# Designing a minibinder for an outer membrane beta-barrel protein

How can a small helical protein grip a surface that mixes long, positively charged side chains with exposed nonpolar ones? That is the problem posed by this site on an outer membrane protein beta-barrel domain-containing protein. Charged groups need partners or water, while nonpolar groups favor being covered.

Target sequence: MTKNKLFVLGVFAFCNTVFSQENAVVNYPQVKGYFAVLHPIVTVNRDETLYNFSDSYTVGFPTGINVLKNDRFGYSFEVVPFIKTVDGKDKVANVLFHPGLLFRYKHGFTFVSRLAFETGGRYGFTAVFNKVIVKSKDVSYFVATPLPVRFGNEHPPSIGVGIQFGATF

Starting binder, 63 residues: MTKAEAKVILDDAVDVLWAAEDKGILSPEEAEEYIEEAIKRLEENPDIDKFDVKDEIMRELNQ

Co-folded model of the target and the binder:
Amino acid sequence: MTKNKLFVLGVFAFCNTVFSQENAVVNYPQVKGYFAVLHPIVTVNRDETLYNFSDSYTVGFPTGINVLKNDRFGYSFEVVPFIKTVDGKDKVANVLFHPGLLFRYKHGFTFVSRLAFETGGRYGFTAVFNKVIVKSKDVSYFVATPLPVRFGNEHPPSIGVGIQFGATF
Amino acid sequence: MTKAEAKVILDDAVDVLWAAEDKGILSPEEAEEYIEEAIKRLEENPDIDKFDVKDEIMRELNQ
Repeated sequence: MTKNKLFVLGVFAFCNTVFSQENAVVNYPQVKGYFAVLHPIVTVNRDETLYNFSDSYTVGFPTGINVLKNDRFGYSFEVVPFIKTVDGKDKVANVLFHPGLLFRYKHGFTFVSRLAFETGGRYGFTAVFNKVIVKSKDVSYFVATPLPVRFGNEHPPSIGVGIQFGATF
Repeated sequence: MTKAEAKVILDDAVDVLWAAEDKGILSPEEAEEYIEEAIKRLEENPDIDKFDVKDEIMRELNQ
């Protein structure tokens, strides 16, 4: 008996006892919520380089759901309020609407391709490199690096980089 | 490899087992036994297709 058939046979023996309970497990789609903290680092355009911590500080709180279609692919729907601090005063500076596609790979890696629409009038897209770092039953933790590309609102096109830490549940 | 690292690699295969535990299809002990066997298979053959392992688990649990 091959290793795969031995594993399946062992699983089958346990499952026959449990299946008298009439429940079924559905593989896909799966819906998972998440929450993260996004720290922008630097944004560059043709005129300047803007560091997040030079004159002001901005932090975002990505919040959303992932709809996992299968092992390799899914959809993501995300909203990111940004809080900006200038001279110790905080306000919501911008809200980003960030729908996207999940391309799932081995070892907890996901590439995320997002469209971006900001209440401040900027729009564009964001590439995100996401890595699960801890997997547990009720929550998983990840790190990610977003690369936002933005246009519009009478400002030059820009590209940025940030870092995210978050949890999926 | 550590158990924590293996769970990241196995990904959705462990999610399926935890979902079965939550639905009462598997006891906590049974779910852990499946996880340990999947880890053993991964350690014996690091190139094993974990998606096929998950699909086999799903077929057995949904019969």

All structures and outcomes here are computed, and none has been tested by experiment.

At the start, the binder's first helix presents acidic residues to target Arg104, Lys135 and Lys137, and lays Trp18 along target residues 135 to 137. Its third helix reaches target Asp71, Arg72 and Val25. Each candidate is made from the running best, initially this starting design.

1. Does W18Y+E44K strengthen binding to the target? No, predicted binding stays about the same. Binder Trp18 rests against target Lys135, Ser136 and Lys137, while the smaller tyrosine loses Lys135. The pose shifts and binder Asp11 and Asp15 press against that lysine, perhaps compensating. Position 44, in the second helix, has no lasting target contact in either form. Neither replacement is kept.

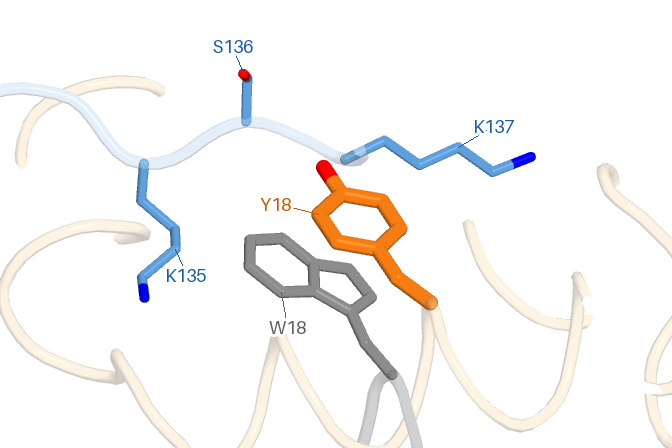
W18Y beside target Lys135, Ser136 and Lys137, with the old side chain gray, the new one orange and target residues blue, as in all close-ups. Only one of the repeated predictions is pictured each time, with dashes for its possible hydrogen bonds; some don't hold up in repeat predictions, and the text doesn't count them.

2. Is the D11E+R41A candidate worse at binding than the running best? No, they are predicted to be comparable. In the first helix, binder Asp11 forms a salt bridge with target Lys135. The longer glutamate pairs with target Arg104 instead while leaning on Lys135, so one charge pair may simply substitute for another. Binder position 41 stays clear of the target. The starting design remains.

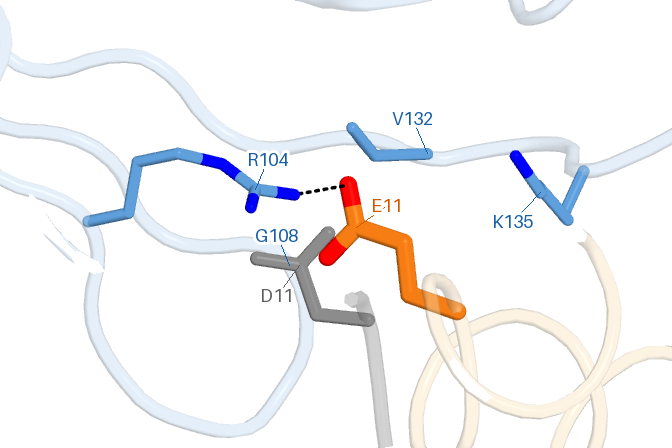
D11E with target Arg104, Gly108, Val132 and Lys135.

3. Is K7L+A19M likely to make the binder stickier? Yes, it is predicted to be stickier. Binder Lys7 only grazes target Lys135, whereas leucine settles against it without bringing a like charge. Farther along the first helix, Ala19 hardly reaches target Val25, but methionine extends to Val26. Added nonpolar contact plausibly helps, though the pose also shifts and neither replacement is isolated. Both are carried forward.

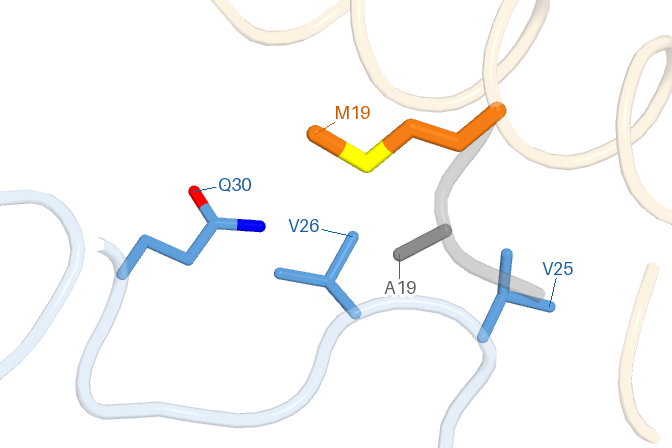
A19M with target Val25, Val26 and Gln30.

4. Does S27T+A31V enhance binding? Yes, the prediction improves. Neither binder position, 27 in a loop or 31 in the second helix, makes steady contact with the target before or after. The bulkier side chains might brace the binder's fold, but the contacts do not explain the gain. This candidate becomes the running best.

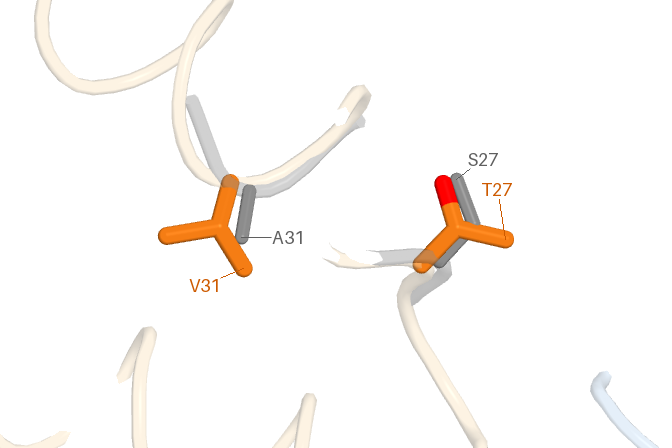
S27T+A31V, with the old binder laid onto the new pose and no target residue near enough to draw.

5. How does W18Y+I35M compare with the running best? It is predicted to underperform. Tyrosine at binder position 18 again keeps target Ser136 and Lys137 but gives up Lys135. Position 35, in the second helix, stays off the interface, yet binder Val16 loses target Val26. Either replacement could be responsible, and both are dropped.

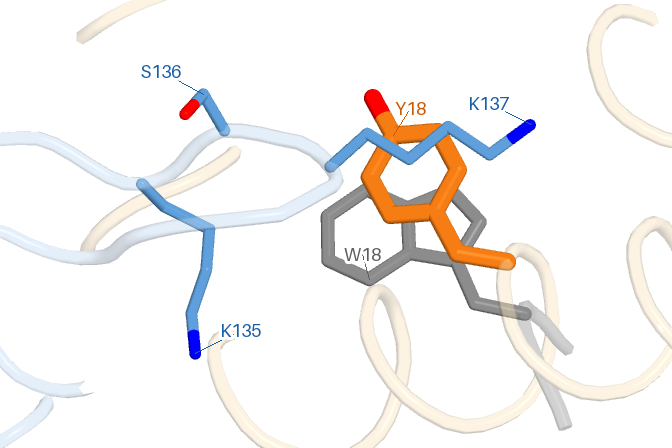
W18Y with target Lys135, Ser136 and Lys137.

6. Does D12P+W18Y strengthen binding? No, modelled binding gets weaker. Binder Asp12 pairs with target Arg104 but sits near the like-charged Asp71; proline lies against both without a charge. Binder Tyr18 again misses target Lys135. As the pose shifts, binder Asp11 gains backbone hydrogen bonds, but binder Asp11, Asp15 and Glu21 lose salt bridges to target Arg104, Lys32 and Lys137, respectively. Those losses may outweigh the gains, and the pair is set aside.

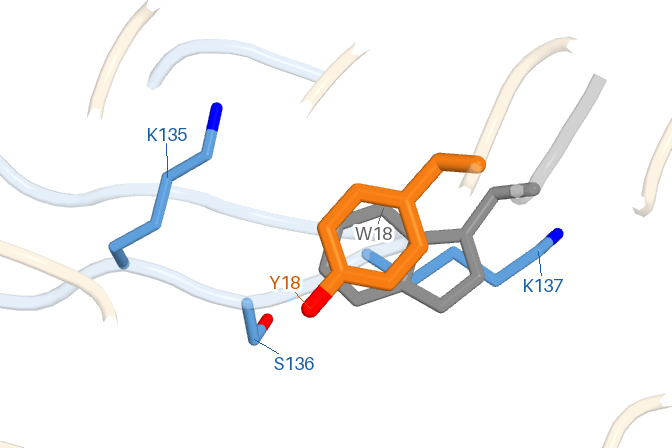
W18Y shown against target Lys135, Ser136 and Lys137.

7. Is W18Y+E36Q worse at binding than the running best? Yes, it is predicted to be worse. Of the target stretch that binder Trp18 covers, tyrosine now retains only Lys137. Position 36, in the binder's second helix, has no stable contact either way. Reduced aromatic coverage is a plausible cause, though tyrosine is tolerated in candidate 1. The running best stands.

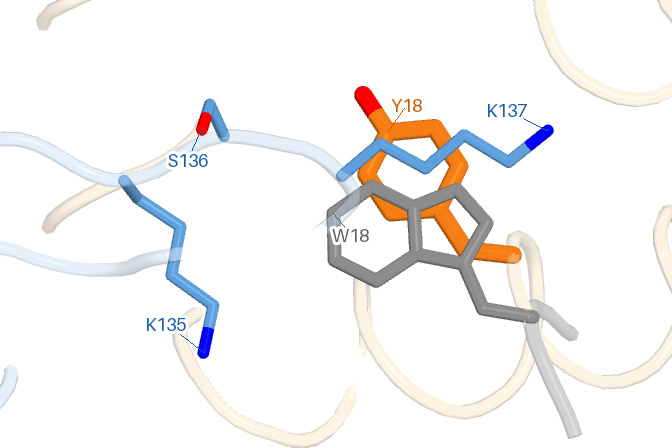
W18Y near target Lys135, Ser136 and Lys137.

8. Is V8A+L26Q likely to make the binder stickier? No, it is predicted to be far less sticky, and no reliable bound arrangement emerges. In the running best, binder Val8 meets target Val134, a nonpolar contact that alanine could shrink. Binder loop residue Leu26 does not engage the target, but a polar glutamine there might loosen the fold. The effects cannot be separated, and both replacements are discarded.

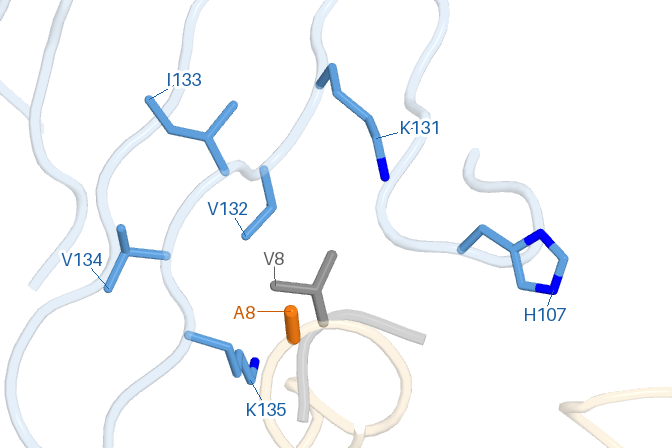
V8A laid onto the earlier design's pose, near target His107, Ile133, Val134 and Lys135.

9. Does I35M enhance binding? No, it reduces predicted binding. Neither side chain at binder position 35 holds on to the target, yet binder Val16 and Met19 both lose target Val26. This suggests an indirect effect through the packing of the binder's helices, which could also account for candidate 5. Isoleucine stays.

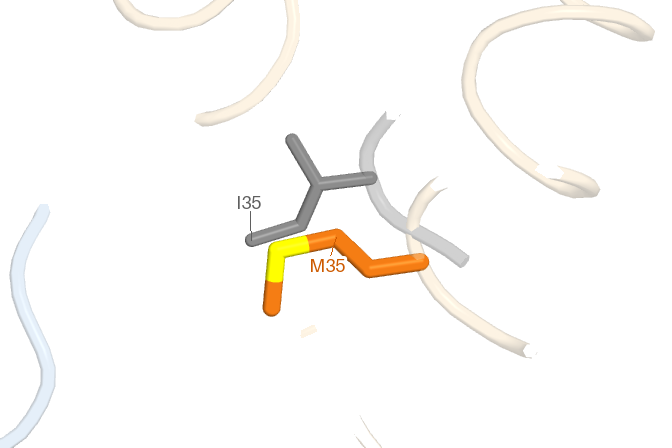
I35M, with no target residue close enough to draw.

10. How does I9S+N62I fare against the running best? It is predicted to underperform. Binder Ile9, in the first helix, rests on target His107, and serine trades that for a hydrogen bond. Such a bond competes with water and may not repay the lost nonpolar surface. Binder position 62, in the third helix, has no persistent contact in either design, but could still contribute. Neither replacement is retained.

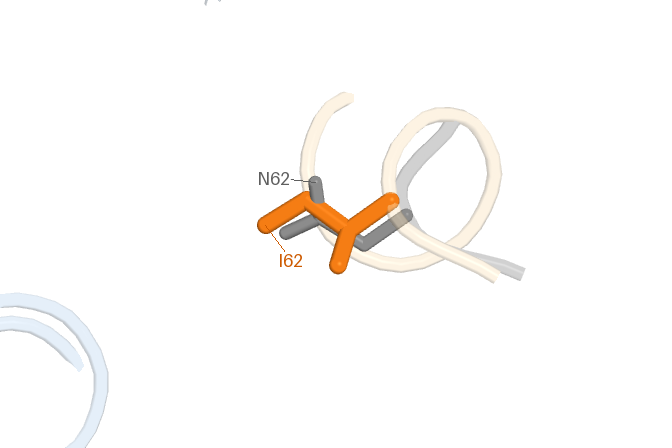
N62I, with the old binder laid onto the new pose and no target residue within drawing range.

11. Does M58I+Q63G strengthen binding? No, computed binding stays about the same. Binder Met58, in the third helix, covers target Val25 and Val26, while the shorter isoleucine only brushes Val26. The binder's terminal position 63 makes no steady contact. Full coverage from position 58 thus seems dispensable here, but the running best is unchanged.

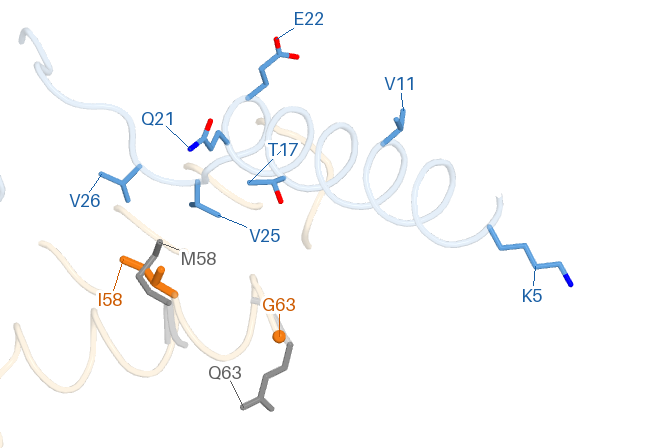
M58I+Q63G with target residues including Val25 and Val26.

12. Is M19W+Y34L worse at binding than the running best? Yes, the prediction is worse. Binder Met19 lies against target Val26 and Gln30, whereas tryptophan spreads over Val25, Val26 and Asn27. The pose moves, and binder Asp11 loses its salt bridge to target Arg104 while binder Lys23 loses its hydrogen bond to target Ala24. The rigid ring may be too bulky, although Y34L, off the interface in the second helix, could also matter. Both are dropped.

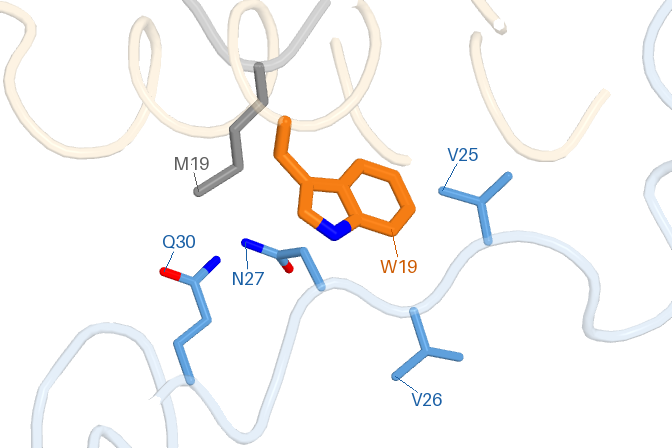
M19W with target Val25, Val26, Asn27 and Gln30.

13. Is A20G+K54A likely to make the binder stickier? No, it is predicted to be much less sticky. Binder Lys54, in the third helix, lies against target Asp71 and forms a salt bridge with it; alanine does neither. Glycine at binder position 20 gives up a faint contact with target Val25 and may destabilize the first helix. The pose shifts, and binder Met19 and Lys23 lose contacts with the target loop at residues 24 to 26. Either replacement could drive the decline, and neither is kept.

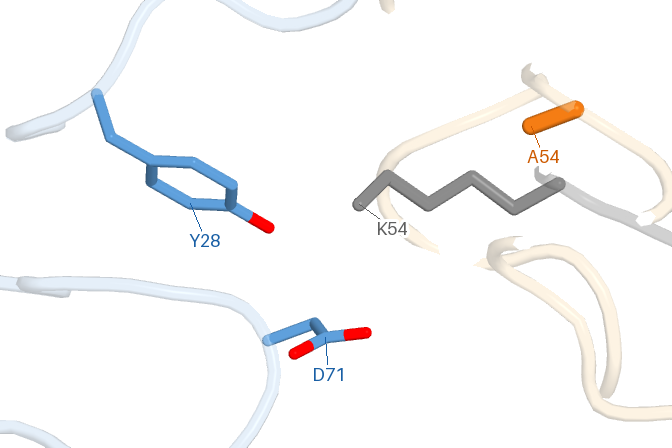
K54A with target Tyr28 and Asp71.

14. Does I25T+Q63L enhance binding? No, it reduces modelled binding. Binder loop residue Ile25 lightly touches target Val25, a contact that the more polar threonine loses. Position 63 remains uninvolved. In the shifted pose, binder Asp49 gains a salt bridge to target Arg72, but binder Lys23 loses its hydrogen bond to the target Val25 backbone. A looser hold on this loop may explain the result. The running best stands.

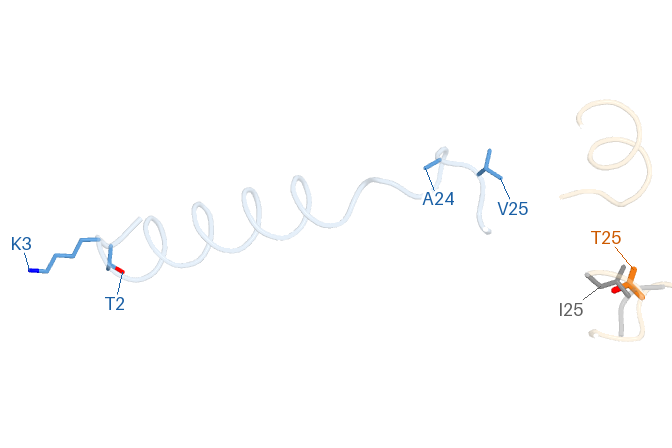
I25T with target Thr2, Lys3, Ala24 and Val25.

15. How does E36Q+K50G compare with the running best? It is predicted to outperform it. Binder Lys50, in the third helix, hydrogen-bonds to the target Tyr105 backbone and touches Lys106, but also brings a positive charge near Arg104. Glycine gives up all of this, and binder Asp47 gains a salt bridge and a backbone hydrogen bond with target Lys106. Relief of repulsion is a reasonable inference, though E36Q, away from the target, may contribute. Both are carried forward.

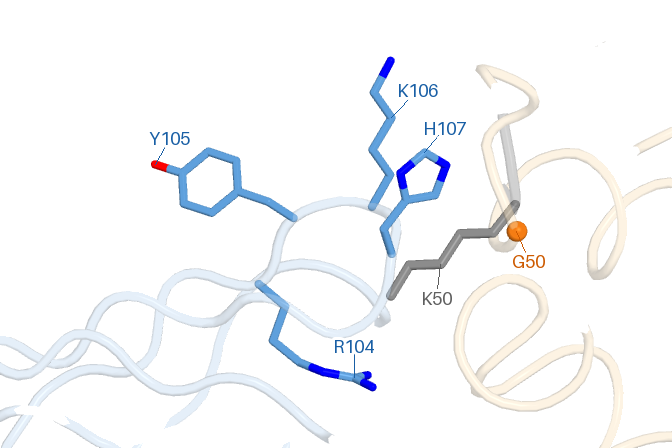
K50G with target Arg104, Tyr105, Lys106 and His107.

16. Does A4E strengthen binding? No, predicted binding stays about the same. Binder position 4, early in the first helix, has no steady target contact as alanine or glutamate, so the added charge apparently finds no partner. Alanine stays.

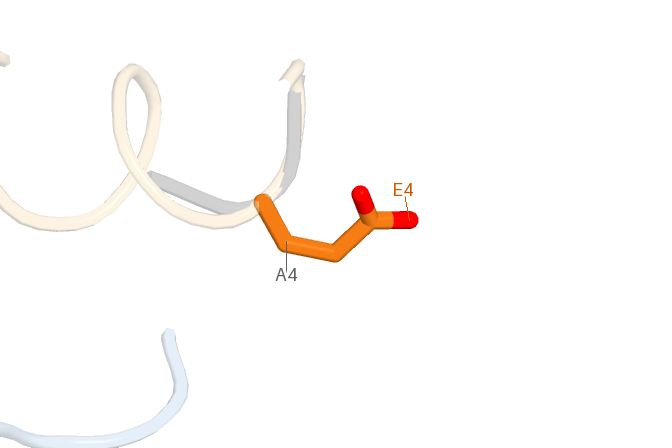
A4E, with no target residue near enough to show.

17. Is D12P worse at binding than the running best? No, it is predicted to be better. Proline removes the binder's negative charge near target Asp71, along with its salt bridge to Arg104. The pose shifts, binder Asp15 trades target Lys32 for Arg104, and binder Met19 gains target Gln30, while binder Ile9 leaves target His107. Less repulsion and a new fit may outweigh the strain proline usually puts on a helix. Candidate 6 also has this proline, but with Tyr18 and without E36Q+K50G, so the benefit seems to depend on context. D12P is carried forward.

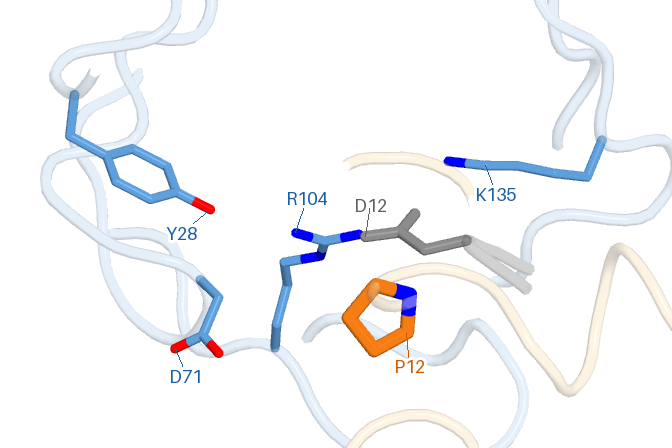
D12P with target Tyr28, Asp71, Arg104 and Lys135.

18. Is V14P+K23E likely to make the binder stickier? No, it is predicted to be less sticky. Binder Lys23 lies along target Ala24, Val25 and Asn27, hydrogen-bonding to Asn27 and the Ala24 backbone. Glutamate cannot donate those bonds and merely skims Val25. Proline at binder position 14 keeps valine's contact with target Lys135 but may further strain the first helix. Both are plausible costs, and neither replacement is kept.

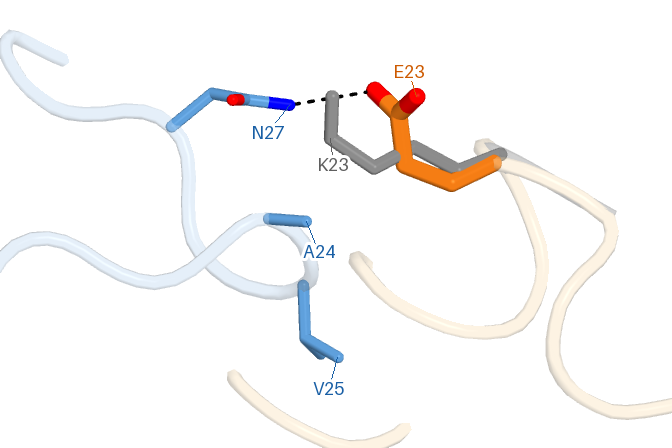
K23E with target Ala24, Val25 and Asn27.

The overall best is candidate 17, which carries K7L+D12P+A19M+S27T+A31V+E36Q+K50G. Its interface is modelled with confidence, and its predicted binding is far better than that of the starting design.

Final binder: MTKAEALVILDPAVDVLWMAEDKGILTPEEVEEYIQEAIKRLEENPDIDGFDVKDEIMRELNQ

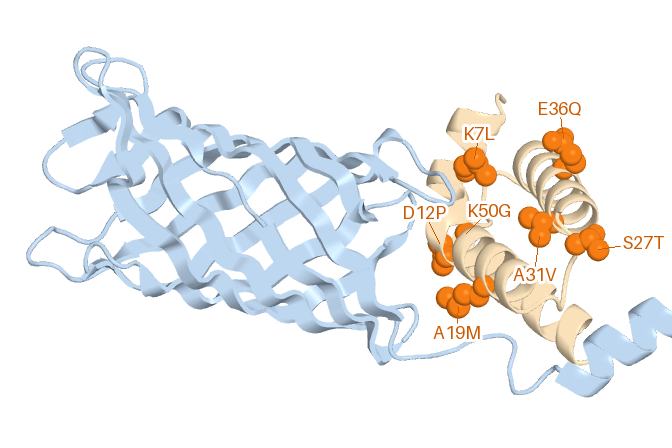
The whole final complex, with the target pale blue, the binder pale orange and side chains that differ from the start as orange spheres.

What does this target want from a binder? The predictions favor a first helix that combines acidic and nonpolar side chains. Binder Asp11 and Asp15 pair with target Arg104 and Lys135, and binder Glu21 and Asp22 with target Lys137. Binder Leu7, Val14 and the broad ring of Trp18 lie against target Lys135, while binder Val8 meets target Val134.

At the target loop spanning residues 24 to 28, the predictions favor nonpolar residues at binder positions 16, 19 and 25, with flexible methionine at 19, and a long hydrogen-bond donor at 23. From the third helix, binder Lys54 pairs with target Asp71, and binder Phe51 spans target Asp71, Arg72 and residues 104 to 106. Many of these preferences rest on paired replacements or modelled contacts alone, so they are tentative.

The predictions argue against like charges facing each other, as with an acid at binder position 12 or a base at 50. They also counsel caution in shrinking binder Val8, Trp18 or Lys54, putting a bulky ring at 19, or disturbing Ile35, which appears to matter without touching the target.